Side-chain swaps in an antibody Fv against HypA

The target is the hydrogenase maturation factor HypA from Cyanobacteriota: MHELSLMEAVRDQALAAARAEGARRIAAISLRVGELSGVEVEALRFAFPVVMAGTIAAAAELRIDLEPAECHCAVCEAPFPAPDGCCDCPRCGTISRRLLRGRDLRLLALEVE

The starting Fv, numbered sequentially along each chain, is: VH: QVQLVQSGAEVKKPGSSVKVSCKASGGSFIFYAYSWVRQAPGQGLEWMGGIFLYRGTTNYAQKFQGRVTITADESTSTAYMELSSLRSEDTAVYYCARGLNLLSSRPDGLAVWGQGTLVTVSS VL: AIRMTQSPSSVSASVGDRVTITCRASQGIDDYLAWYQQKPGRAPKLLISTATSLQSGVPSRFSGGGSGRGFTLTISSLQLEDFATYYCQQDFDYPSTFGQGTKVEIK

Structure prediction before any mutation:
Amino acid sequence: MHELSLMEAVRDQALAAARAEGARRIAAISLRVGELSGVEVEALRFAFPVVMAGTIAAAAELRIDLEPAECHCAVCEAPFPAPDGCCDCPRCGTISRRLLRGRDLRLLALEVE
Amino acid sequence: QVQLVQSGAEVKKPGSSVKVSCKASGGSFIFYAYSWVRQAPGQGLEWMGGIFLYRGTTNYAQKFQGRVTITADESTSTAYMELSSLRSEDTAVYYCARGLNLLSSRPDGLAVWGQGTLVTVSS
Amino acid sequence: AIRMTQSPSSVSASVGDRVTITCRASQGIDDYLAWYQQKPGRAPKLLISTATSLQSGVPSRFSGGGSGRGFTLTISSLQLEDFATYYCQQDFDYPSTFGQGTKVEIK
Repeated sequence: MHELSLMEAVRDQALAAARAEGARRIAAISLRVGELSGVEVEALRFAFPVVMAGTIAAAAELRIDLEPAECHCAVCEAPFPAPDGCCDCPRCGTISRRLLRGRDLRLLALEVE
Repeated sequence: QVQLVQSGAEVKKPGSSVKVSCKASGGSFIFYAYSWVRQAPGQGLEWMGGIFLYRGTTNYAQKFQGRVTITADESTSTAYMELSSLRSEDTAVYYCARGLNLLSSRPDGLAVWGQGTLVTVSS
Repeated sequence: AIRMTQSPSSVSASVGDRVTITCRASQGIDDYLAWYQQKPGRAPKLLISTATSLQSGVPSRFSGGGSGRGFTLTISSLQLEDFATYYCQQDFDYPSTFGQGTKVEIK
């Protein structure tokens, strides 16, 4: 299952960032998950305590922020919301092929002690 | 801790090819994009292309289109860059680098770098 | 391709000085800009992603600013280990491109 392996990647990023700051514990992990990333958020939440067990993040809170998809309209030279991946520019009607955000998974922040 | 370990320096003749390897440690290989960046002596950084296995994408800078091939092997966590029809101006240090964000084919910053591979092209 | 222009090309400075490096894109790139430090014989090191996000382990004297087409990297109080070459990079559109570099030298 990809979400378990994704959470393992998140764990490795979080632990590396905590070590780089000299932290002894992670109290919270904040993720941003793109609307079009293909990630099942509830599967990610389920994997979290299993993956973090035995680490300095074992008691951490997981916070997930969903990132809406946005496209860039080259005609209007501006971003526009693309709910469900609909890339029709609402101002001029041009179909955009440039997705600016909404496809990745980001570690936004750690709260450490 | 993630490390990118590249293959050793090479000396090549004009017209030949070079293939540089980049072995990633620390797992999660398919979820990151890997880029190749070169630097000629005394010059700046130049992005050559990248690969992202999770979504099956490979992108090349137009300057290198037709001469560069970027591949990766998930089972060995190794990315490869092959540059053909070498010229003296291809003399450079070649870096592999891993992107910051998971699942993004655009790295949004190159967070982890290999040690670099010097390729010298001379007659 | 999006051109990235850094200024100045070099700066001579003393320990304790405030140093500001500017990076300008040939078109709007939103916040898809990264800053790197490179010392001779070494690989670049990522300092800042998304124009303003300081990477873990990077000293707080480094800060990034700007959006759209104009960006800055600021070192609030220059230290001995900060003498290096600095690069910006856009990753808004393919091909990704770097600025030409700014060398920060000891005065």

All structures and binding effects here are model predictions, and none is an experimental finding.

Mutant 1 makes the swaps VL D91T and Y94F in the starting design, our first reference. Asp91 and Tyr94 lie in CDR-L3, and neither touches the target steadily. Is complex formation favoured or disfavoured?

Result: Favoured, by prediction, so this mutant becomes the reference. The new residues make no steady target contact either, so direct contacts do not explain the gain. An effect on the loop's own shape is possible.

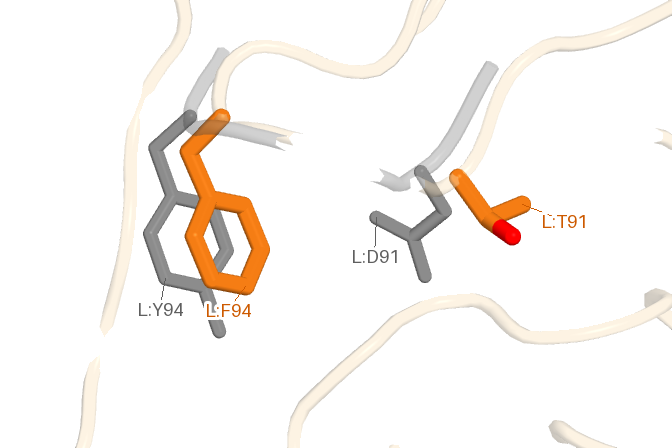
VL D91T and Y94F have no target residue near enough to draw; close-ups show old side chains in gray, new ones in orange and target residues in blue. These views use one predicted model apiece and draw its polar contacts as dashes; a bond that most other predictions lack is treated as absent in the text.

Mutant 2 carries VH R55M and R106P. In CDR-H2, Arg55 hydrogen-bonds to the backbone of target Ser37 and Arg103 and lies against Arg103 despite their like charges. In CDR-H3, Arg106 bonds to the backbone of target Leu99 and touches target Leu100. How would these swaps change the interaction?

Result: They are predicted to weaken it, and the reference stays. Neither new residue holds a contact, although VH Tyr54 picks up a bond to target Ser37. Methionine and proline side chains cannot donate hydrogen bonds, and proline may also distort CDR-H3, so either swap could be responsible.

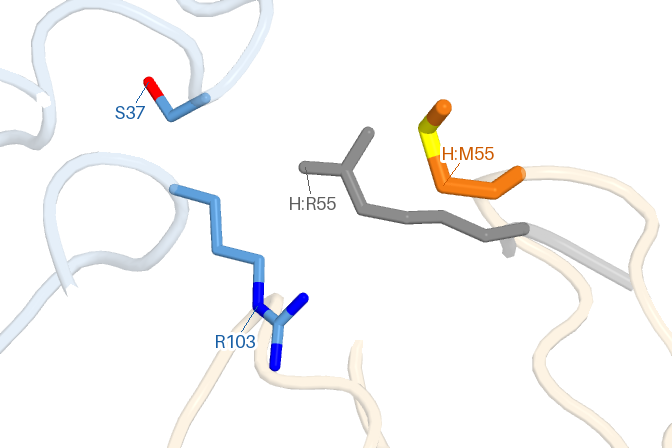
VH R55M is shown with target Ser37 and Arg103.

Mutant 3 combines VH F31D, F52L and R106N. Phe31 in CDR-H1 rests on target His2, Ser5 and Leu6, Phe52 in CDR-H2 has no steady contact, and VH Arg106 reaches target Leu99 and Leu100. Is this a gain-of-affinity combination?

Result: Yes, predicted affinity improves, and all three swaps are carried forward. Asp31 hydrogen-bonds to target His2 and Ser5 while still touching Leu6. Asn106 bonds to target Arg98 and the Leu100 backbone, and Leu52 makes no steady contact. Removing a positive charge beside this arginine-rich target loop may help, but no swap can be credited alone.

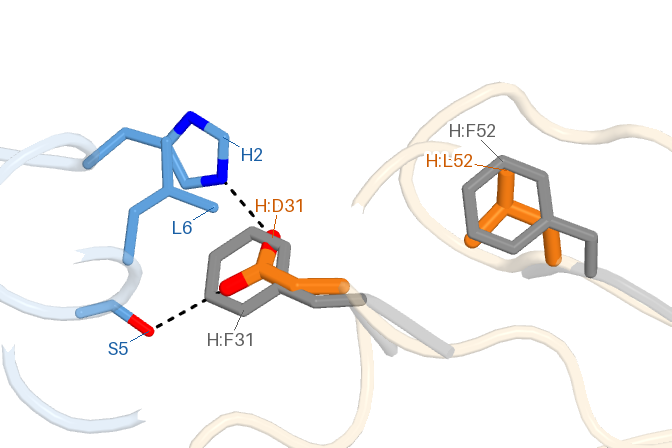
VH F31D and F52L are shown with target His2, Ser5 and Leu6.

Mutant 4 introduces VH D31S, L102S and S105T. Asp31 bonds to target His2 and Ser5. In CDR-H3, Leu102 nestles against target Leu6, Ala9 and Leu105 and pairs backbone to backbone with Leu105, while Ser105 touches target Arg103. How would you characterise the effect on binding?

Result: Very unfavourable. Predicted binding suffers greatly, and the reference stands. The mutant has no reliable modelled placement, so its contacts cannot be read. A plausible cause is that small, polar Ser102 cannot fill the hydrophobic patch between the target's helix and strand, though the other swaps may contribute.

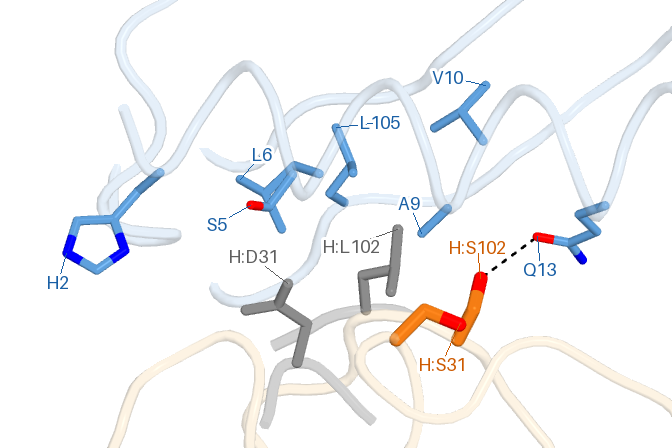
VH L102S and D31S are shown with target His2, Ser5, Leu6, Ala9, Val10, Gln13 and Leu105.

Mutant 5 has VH Y32W and VL Y32F. VH Tyr32 touches Ala9 and hydrogen-bonds to Gln13 on the target helix. VL Tyr32, in CDR-L1, lies on target Leu100 and bonds to its backbone and to Arg101. What is the net effect on binding?

Result: A predicted net gain, making this the new reference. Both residues give up their hydrogen bonds, with VH Trp32 resting on target Ala9 and VL Phe32 on target Leu100 and Arg101. Salt bridges appear from VH Asp108 to target Arg106 and from VL Asp31 to target Arg101. Aromatic packing seems to matter more here than the hydroxyls did.

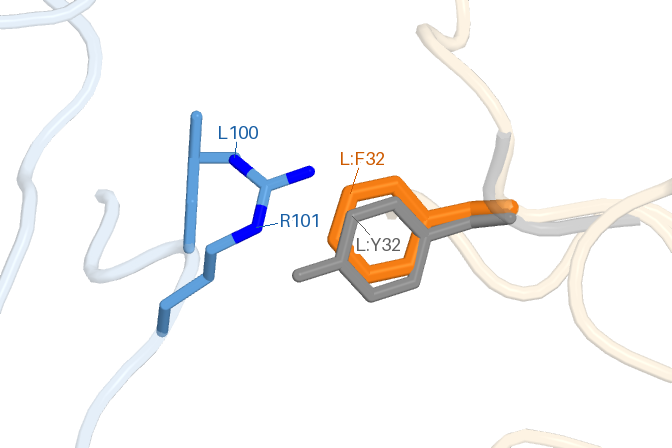
VL Y32F is shown with target Leu100 and Arg101.

Mutant 6 makes the swaps VH W32L and L102M. Trp32 covers target Ala9, and Leu102 sits among target Leu6, Ala9 and Leu105. Do they favour or disfavour complex formation?

Result: They disfavour it in the model, so neither is kept. Met102 preserves the leucine's contacts and also reaches target Val10, whereas Leu32 leaves Ala9 and only grazes Gln13. The lost ring is the likelier cause, though methionine's flexibility could also cost something.

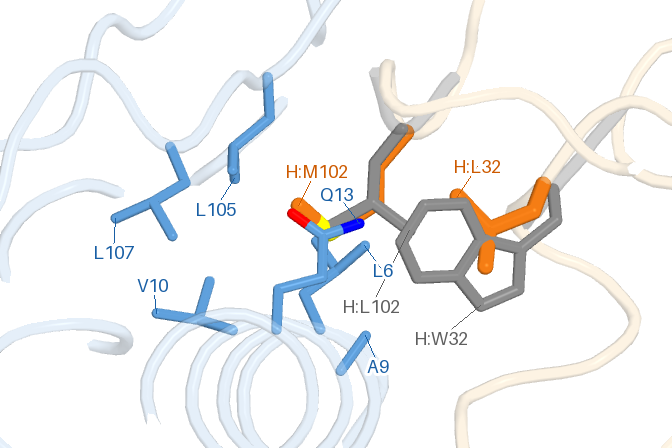
VH L102M and W32L are shown with target Leu6, Ala9, Val10, Gln13, Leu105 and Leu107.

Mutant 7 pairs VH R55W with VL D30G. Arg55 bonds to the backbone of target Ser37 and Arg103, and Asp30 in CDR-L1 forms a salt bridge with target Arg101. How would the interaction change?

Result: It likely wouldn't, according to the prediction, and the reference is retained. Trp55 lies against target Arg103 without the hydrogen bonds, and Gly30 loses the salt bridge. An indole beside an arginine, with no charge repulsion, may make up the difference, and neighbouring VL Asp31 may suffice for Arg101.

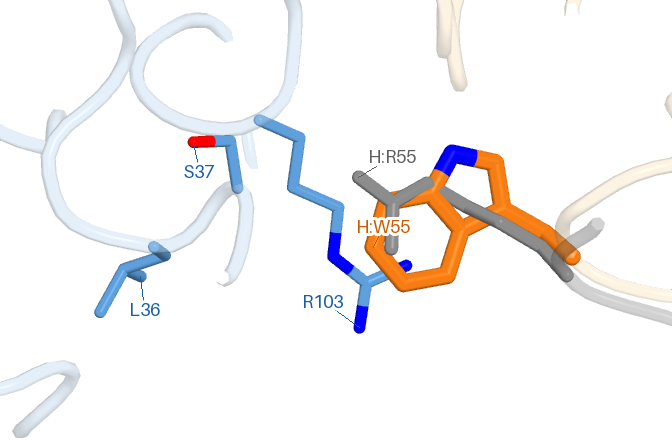
VH R55W is shown with target Leu36, Ser37 and Arg103.

Mutant 8 carries VH L102W and L103I at the tip of CDR-H3. Leu102 occupies the patch formed by target Leu6, Ala9 and Leu105, and Leu103 also touches Leu6. Are these gain-of-affinity swaps?

Result: No, they sharply reduce predicted affinity and are dropped. Trp102 spreads across target Ala9, Val10, Gln13 and Leu105 to Leu107, and Ile103 moves to target Asp104 and Leu105. Both leave Leu6, and CDR-H1 loses its bonds to target His2 and Ser5. The indole may be too bulky to let the neighbouring loop settle, or the branched isoleucine may fit poorly.

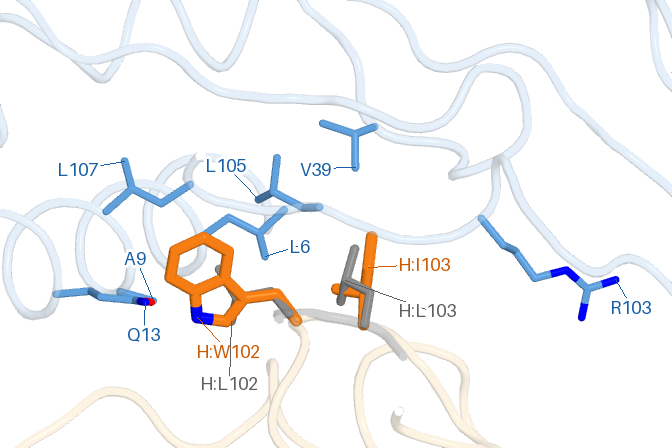
VH L102W and L103I are shown with target Leu6, Ala9, Gln13, Val39, Arg103, Leu105 and Leu107.

Mutant 9 combines VH R55Y and VL F32I. Arg55 bonds to the backbone of target Ser37 and Arg103, while Phe32 lies on target Leu100 and Arg101. How is the effect on binding best characterised?

Result: Strongly unfavourable in the prediction, leaving the reference in place. Tyr55 reproduces the arginine's backbone bonds and packing, but Ile32 only brushes target Leu100, and VH Asp31 loses target His2. Since mutant 7 tolerated an aromatic at VH 55, suspicion falls on the loss of the flat VL ring.

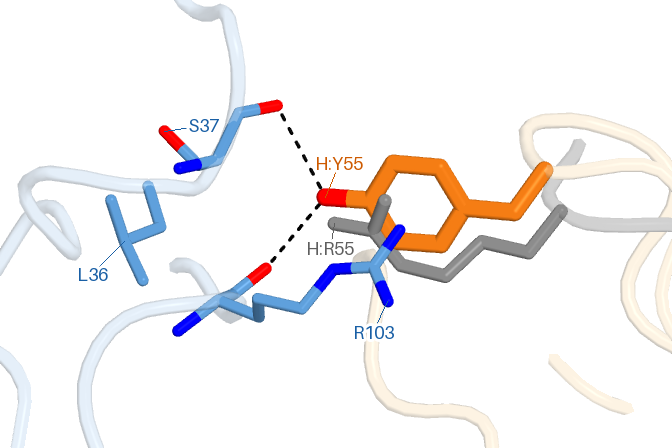
VH R55Y is shown with target Leu36, Ser37 and Arg103.

Mutant 10 restores two starting residues through VH D31F and VL F94Y. Asp31 bonds to target His2 and touches Leu6, while Phe94 has no steady contact. What is the net effect on binding?

Result: No net effect is predicted, and the reference is unchanged. Phe31 packs against target His2, Ser5 and Leu6, apparently about as useful as the aspartate's hydrogen bond, and Tyr94 stays clear of the target. This hints that the gains in mutants 1 and 3 owe more to their other swaps.

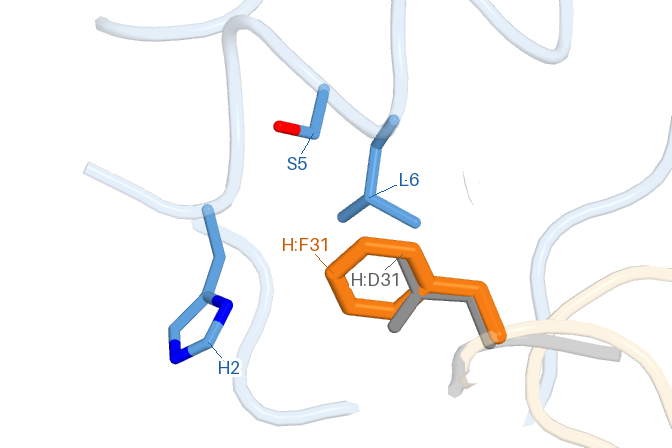
VH D31F is shown with target His2, Ser5 and Leu6.

Mutant 11 introduces VH D31E and VL S56A. Asp31 contacts target His2 and Leu6, and Ser56 in CDR-L2 rests against target Ala17 and Glu21. Is complex formation favoured or disfavoured?

Result: Neither. Modelled formation is essentially unaffected, so the reference stays. The longer Glu31 bonds to target Ser5 in place of His2 and still touches Leu6. Ala56 keeps the serine's contacts, suggesting that the hydroxyl is dispensable.

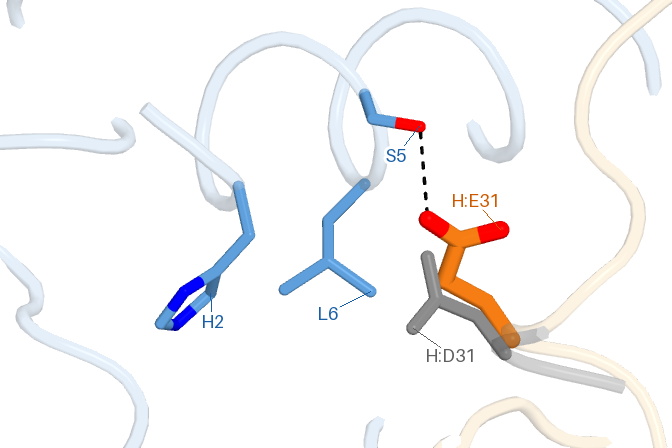
VH D31E is shown with target His2, Ser5 and Leu6.

Mutant 12 has VH W32L, VH Y54H and VL D30E. Trp32 touches target Ala9, Tyr54 in CDR-H2 touches target His2, and Asp30 pairs with target Arg101. How would these swaps change the interaction?

Result: They are expected to weaken it greatly, and none is kept. Glu30 holds the salt bridge and adds contacts with target His72 and Pro79. However, Leu32 and His54 make no steady contact, and CDR-H1 loses its bonds to target His2 and Ser5. Shrinking both VH aromatics probably loosens the hold on the helix by more than any gain on the VL side.

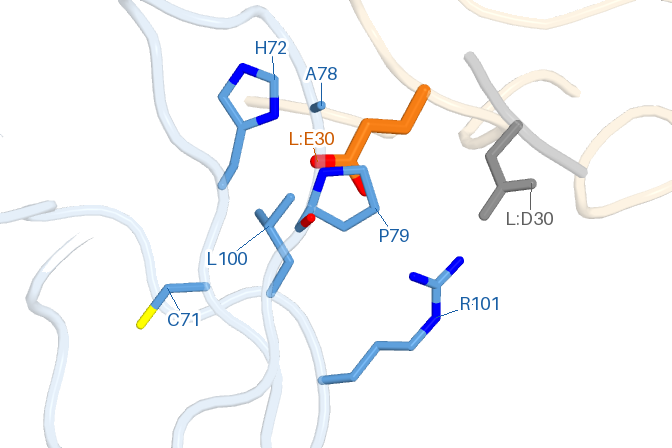
VL D30E is shown with target Cys71, His72, Ala78, Pro79, Leu100 and Arg101.

Mutant 13 makes the swaps VH S28D and VL D93Y. Ser28 in CDR-H1 hydrogen-bonds to the side chain and backbone of target Ser5, and Asp93 in CDR-L3 forms a salt bridge with target Arg98. Is this a gain-of-affinity pair?

Result: No, predicted affinity falls steeply, and the reference holds. The Fv shifts on the target, with Asp28 near target Asp12 and Tyr93 against target Pro79. One swap brings like charges together and the other removes an attractive pair, so both may hurt.

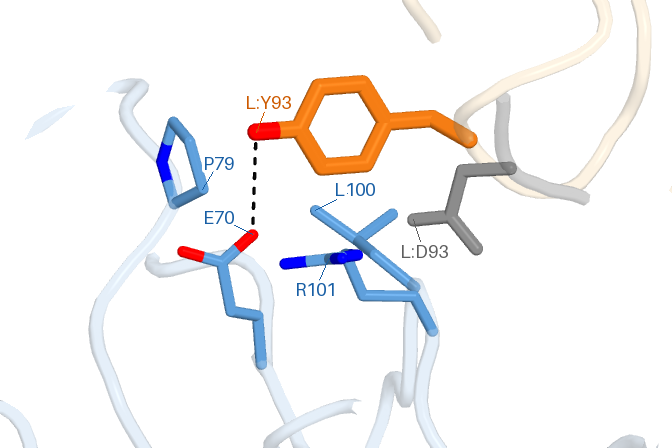
VL D93Y is shown with target Glu70, Pro79, Leu100 and Arg101, with the old binder laid onto the new pose.

Mutant 14 carries VH L100Y and S104G, both in CDR-H3. VH Leu100 bonds through its backbone to target Gln13, and Ser104 only skims target Asp104. How would you characterise the effect on binding?

Result: Very unfavourable. Computed binding suffers badly, and both swaps are discarded. Tyr100 presses on target Gln13 without the backbone bond, and Gly104 remains at the margin. The pose moves, and CDR-H1 gives up its bonds to target His2 and Ser5. The larger ring may displace the Fv, or glycine may leave the loop too flexible.

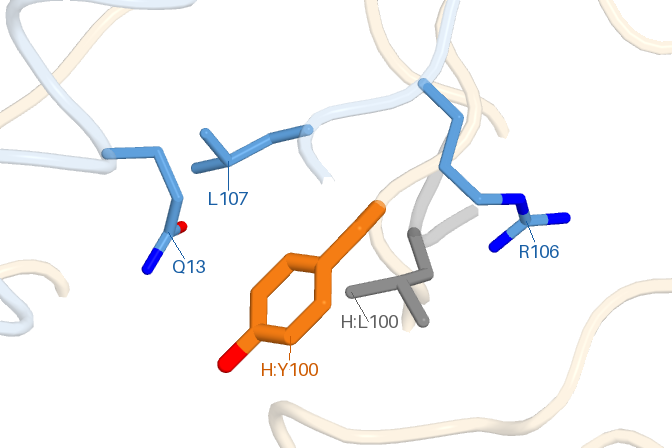
VH L100Y is shown with target Gln13, Arg106 and Leu107.

Mutant 15 combines VH W32D and L100I. Trp32 lies on target Ala9, and the backbone of VH Leu100 bonds to target Gln13. What is the net effect on binding?

Result: A predicted net loss, so the reference remains. Asp32 finds no steady partner. Ile100 loses the Gln13 bond and touches target Arg106, which VH Asn101 no longer packs against. A short, charged side chain is probably a poor cover for alanine, and branching at VH 100 may also disturb the loop.

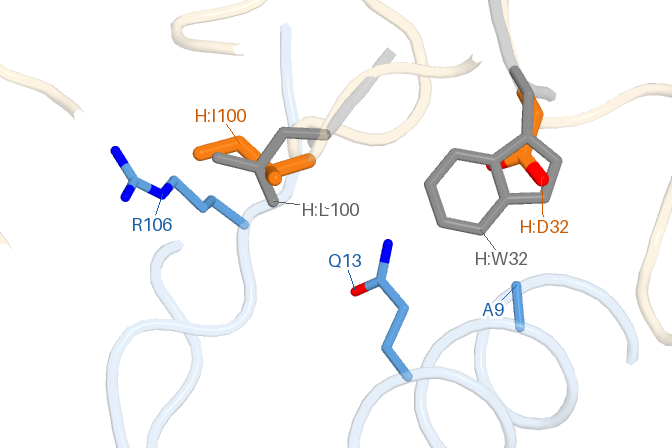
VH L100I and W32D are shown with target Ala9, Gln13 and Arg106.

Mutant 16 pairs VH W32F with VL F92D. Trp32 touches target Ala9. Phe92 in CDR-L3 packs against target His72 and Leu100 and bonds through its backbone to target Arg98. Is complex formation favoured or disfavoured?

Result: Disfavoured, the model predicts, and the swaps are not kept. VH Phe32 still reaches target Ala9. Asp92 gains a salt bridge with target Arg98 but abandons His72 and Leu100. That bridge probably fails to repay the lost packing, though the smaller VH ring may share the cost.

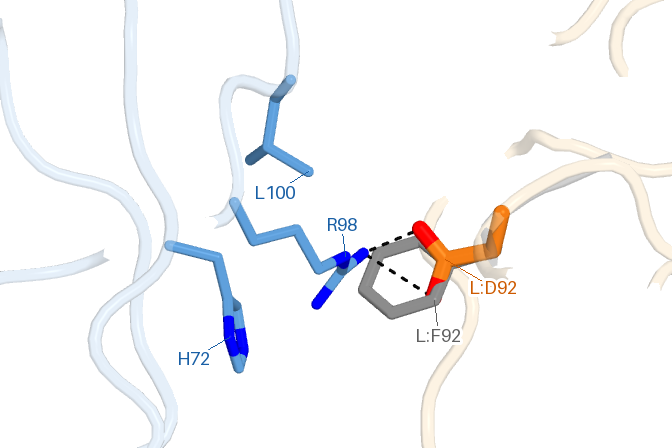
VL F92D is shown with target His72, Arg98 and Leu100.

The best design overall is mutant 5, which carries VH F31D, Y32W, F52L and R106N with VL Y32F, D91T and Y94F. Its interface is confidently modelled, and it is predicted to bind far better than the start.

Its sequence is: VH: QVQLVQSGAEVKKPGSSVKVSCKASGGSFIDWAYSWVRQAPGQGLEWMGGILLYRGTTNYAQKFQGRVTITADESTSTAYMELSSLRSEDTAVYYCARGLNLLSSNPDGLAVWGQGTLVTVSS VL: AIRMTQSPSSVSASVGDRVTITCRASQGIDDFLAWYQQKPGRAPKLLISTATSLQSGVPSRFSGGGSGRGFTLTISSLQLEDFATYYCQQTFDFPSTFGQGTKVEIK

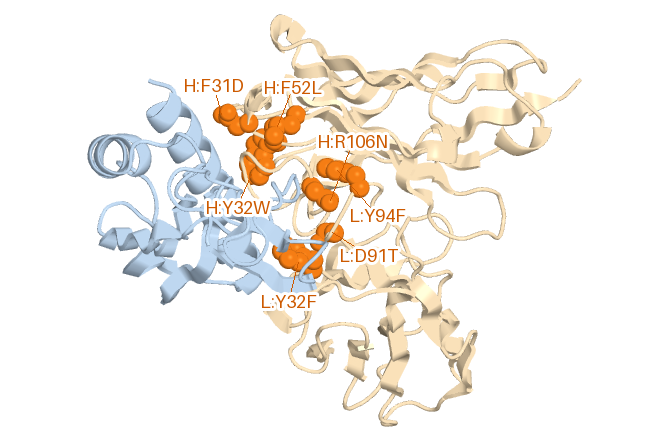
The final complex is shown with the target in pale blue, the binder in pale orange and the side chains that differ from the start as orange spheres.

What does HypA want from a binder? Most swaps were tested together, so preferences at single positions are inferences. On the VH side, the predictions favour a medium-sized hydrophobic residue, leucine, at 102 against target Leu6, Ala9 and Leu105, supported by Leu103. They also favour a large aromatic at 32 over target Ala9, tyrosine at 54 beside target His2, serine at 28 for target Ser5, and leucine at 100 with its backbone bonded to target Gln13.

On the VL side, the predictions favour aromatic rings at 32 and 92 around target Leu100, with acidic residues at 93 for target Arg98 and at 30 or 31 for target Arg101. VH Asp108 similarly pairs with target Arg106. There appears to be latitude at VH 31 (aspartate, glutamate or phenylalanine), VH 55 (arginine or tryptophan) and VL 56 (serine or alanine).

The predictions argue against replacing the contacting aromatics with smaller residues, putting serine or tryptophan at VH 102, adding bulk at VH 100, and placing a negative charge near target Asp12. Added contacts at one spot are a poor guide when they come at the expense of CDR-H1's hold on target His2 and Ser5.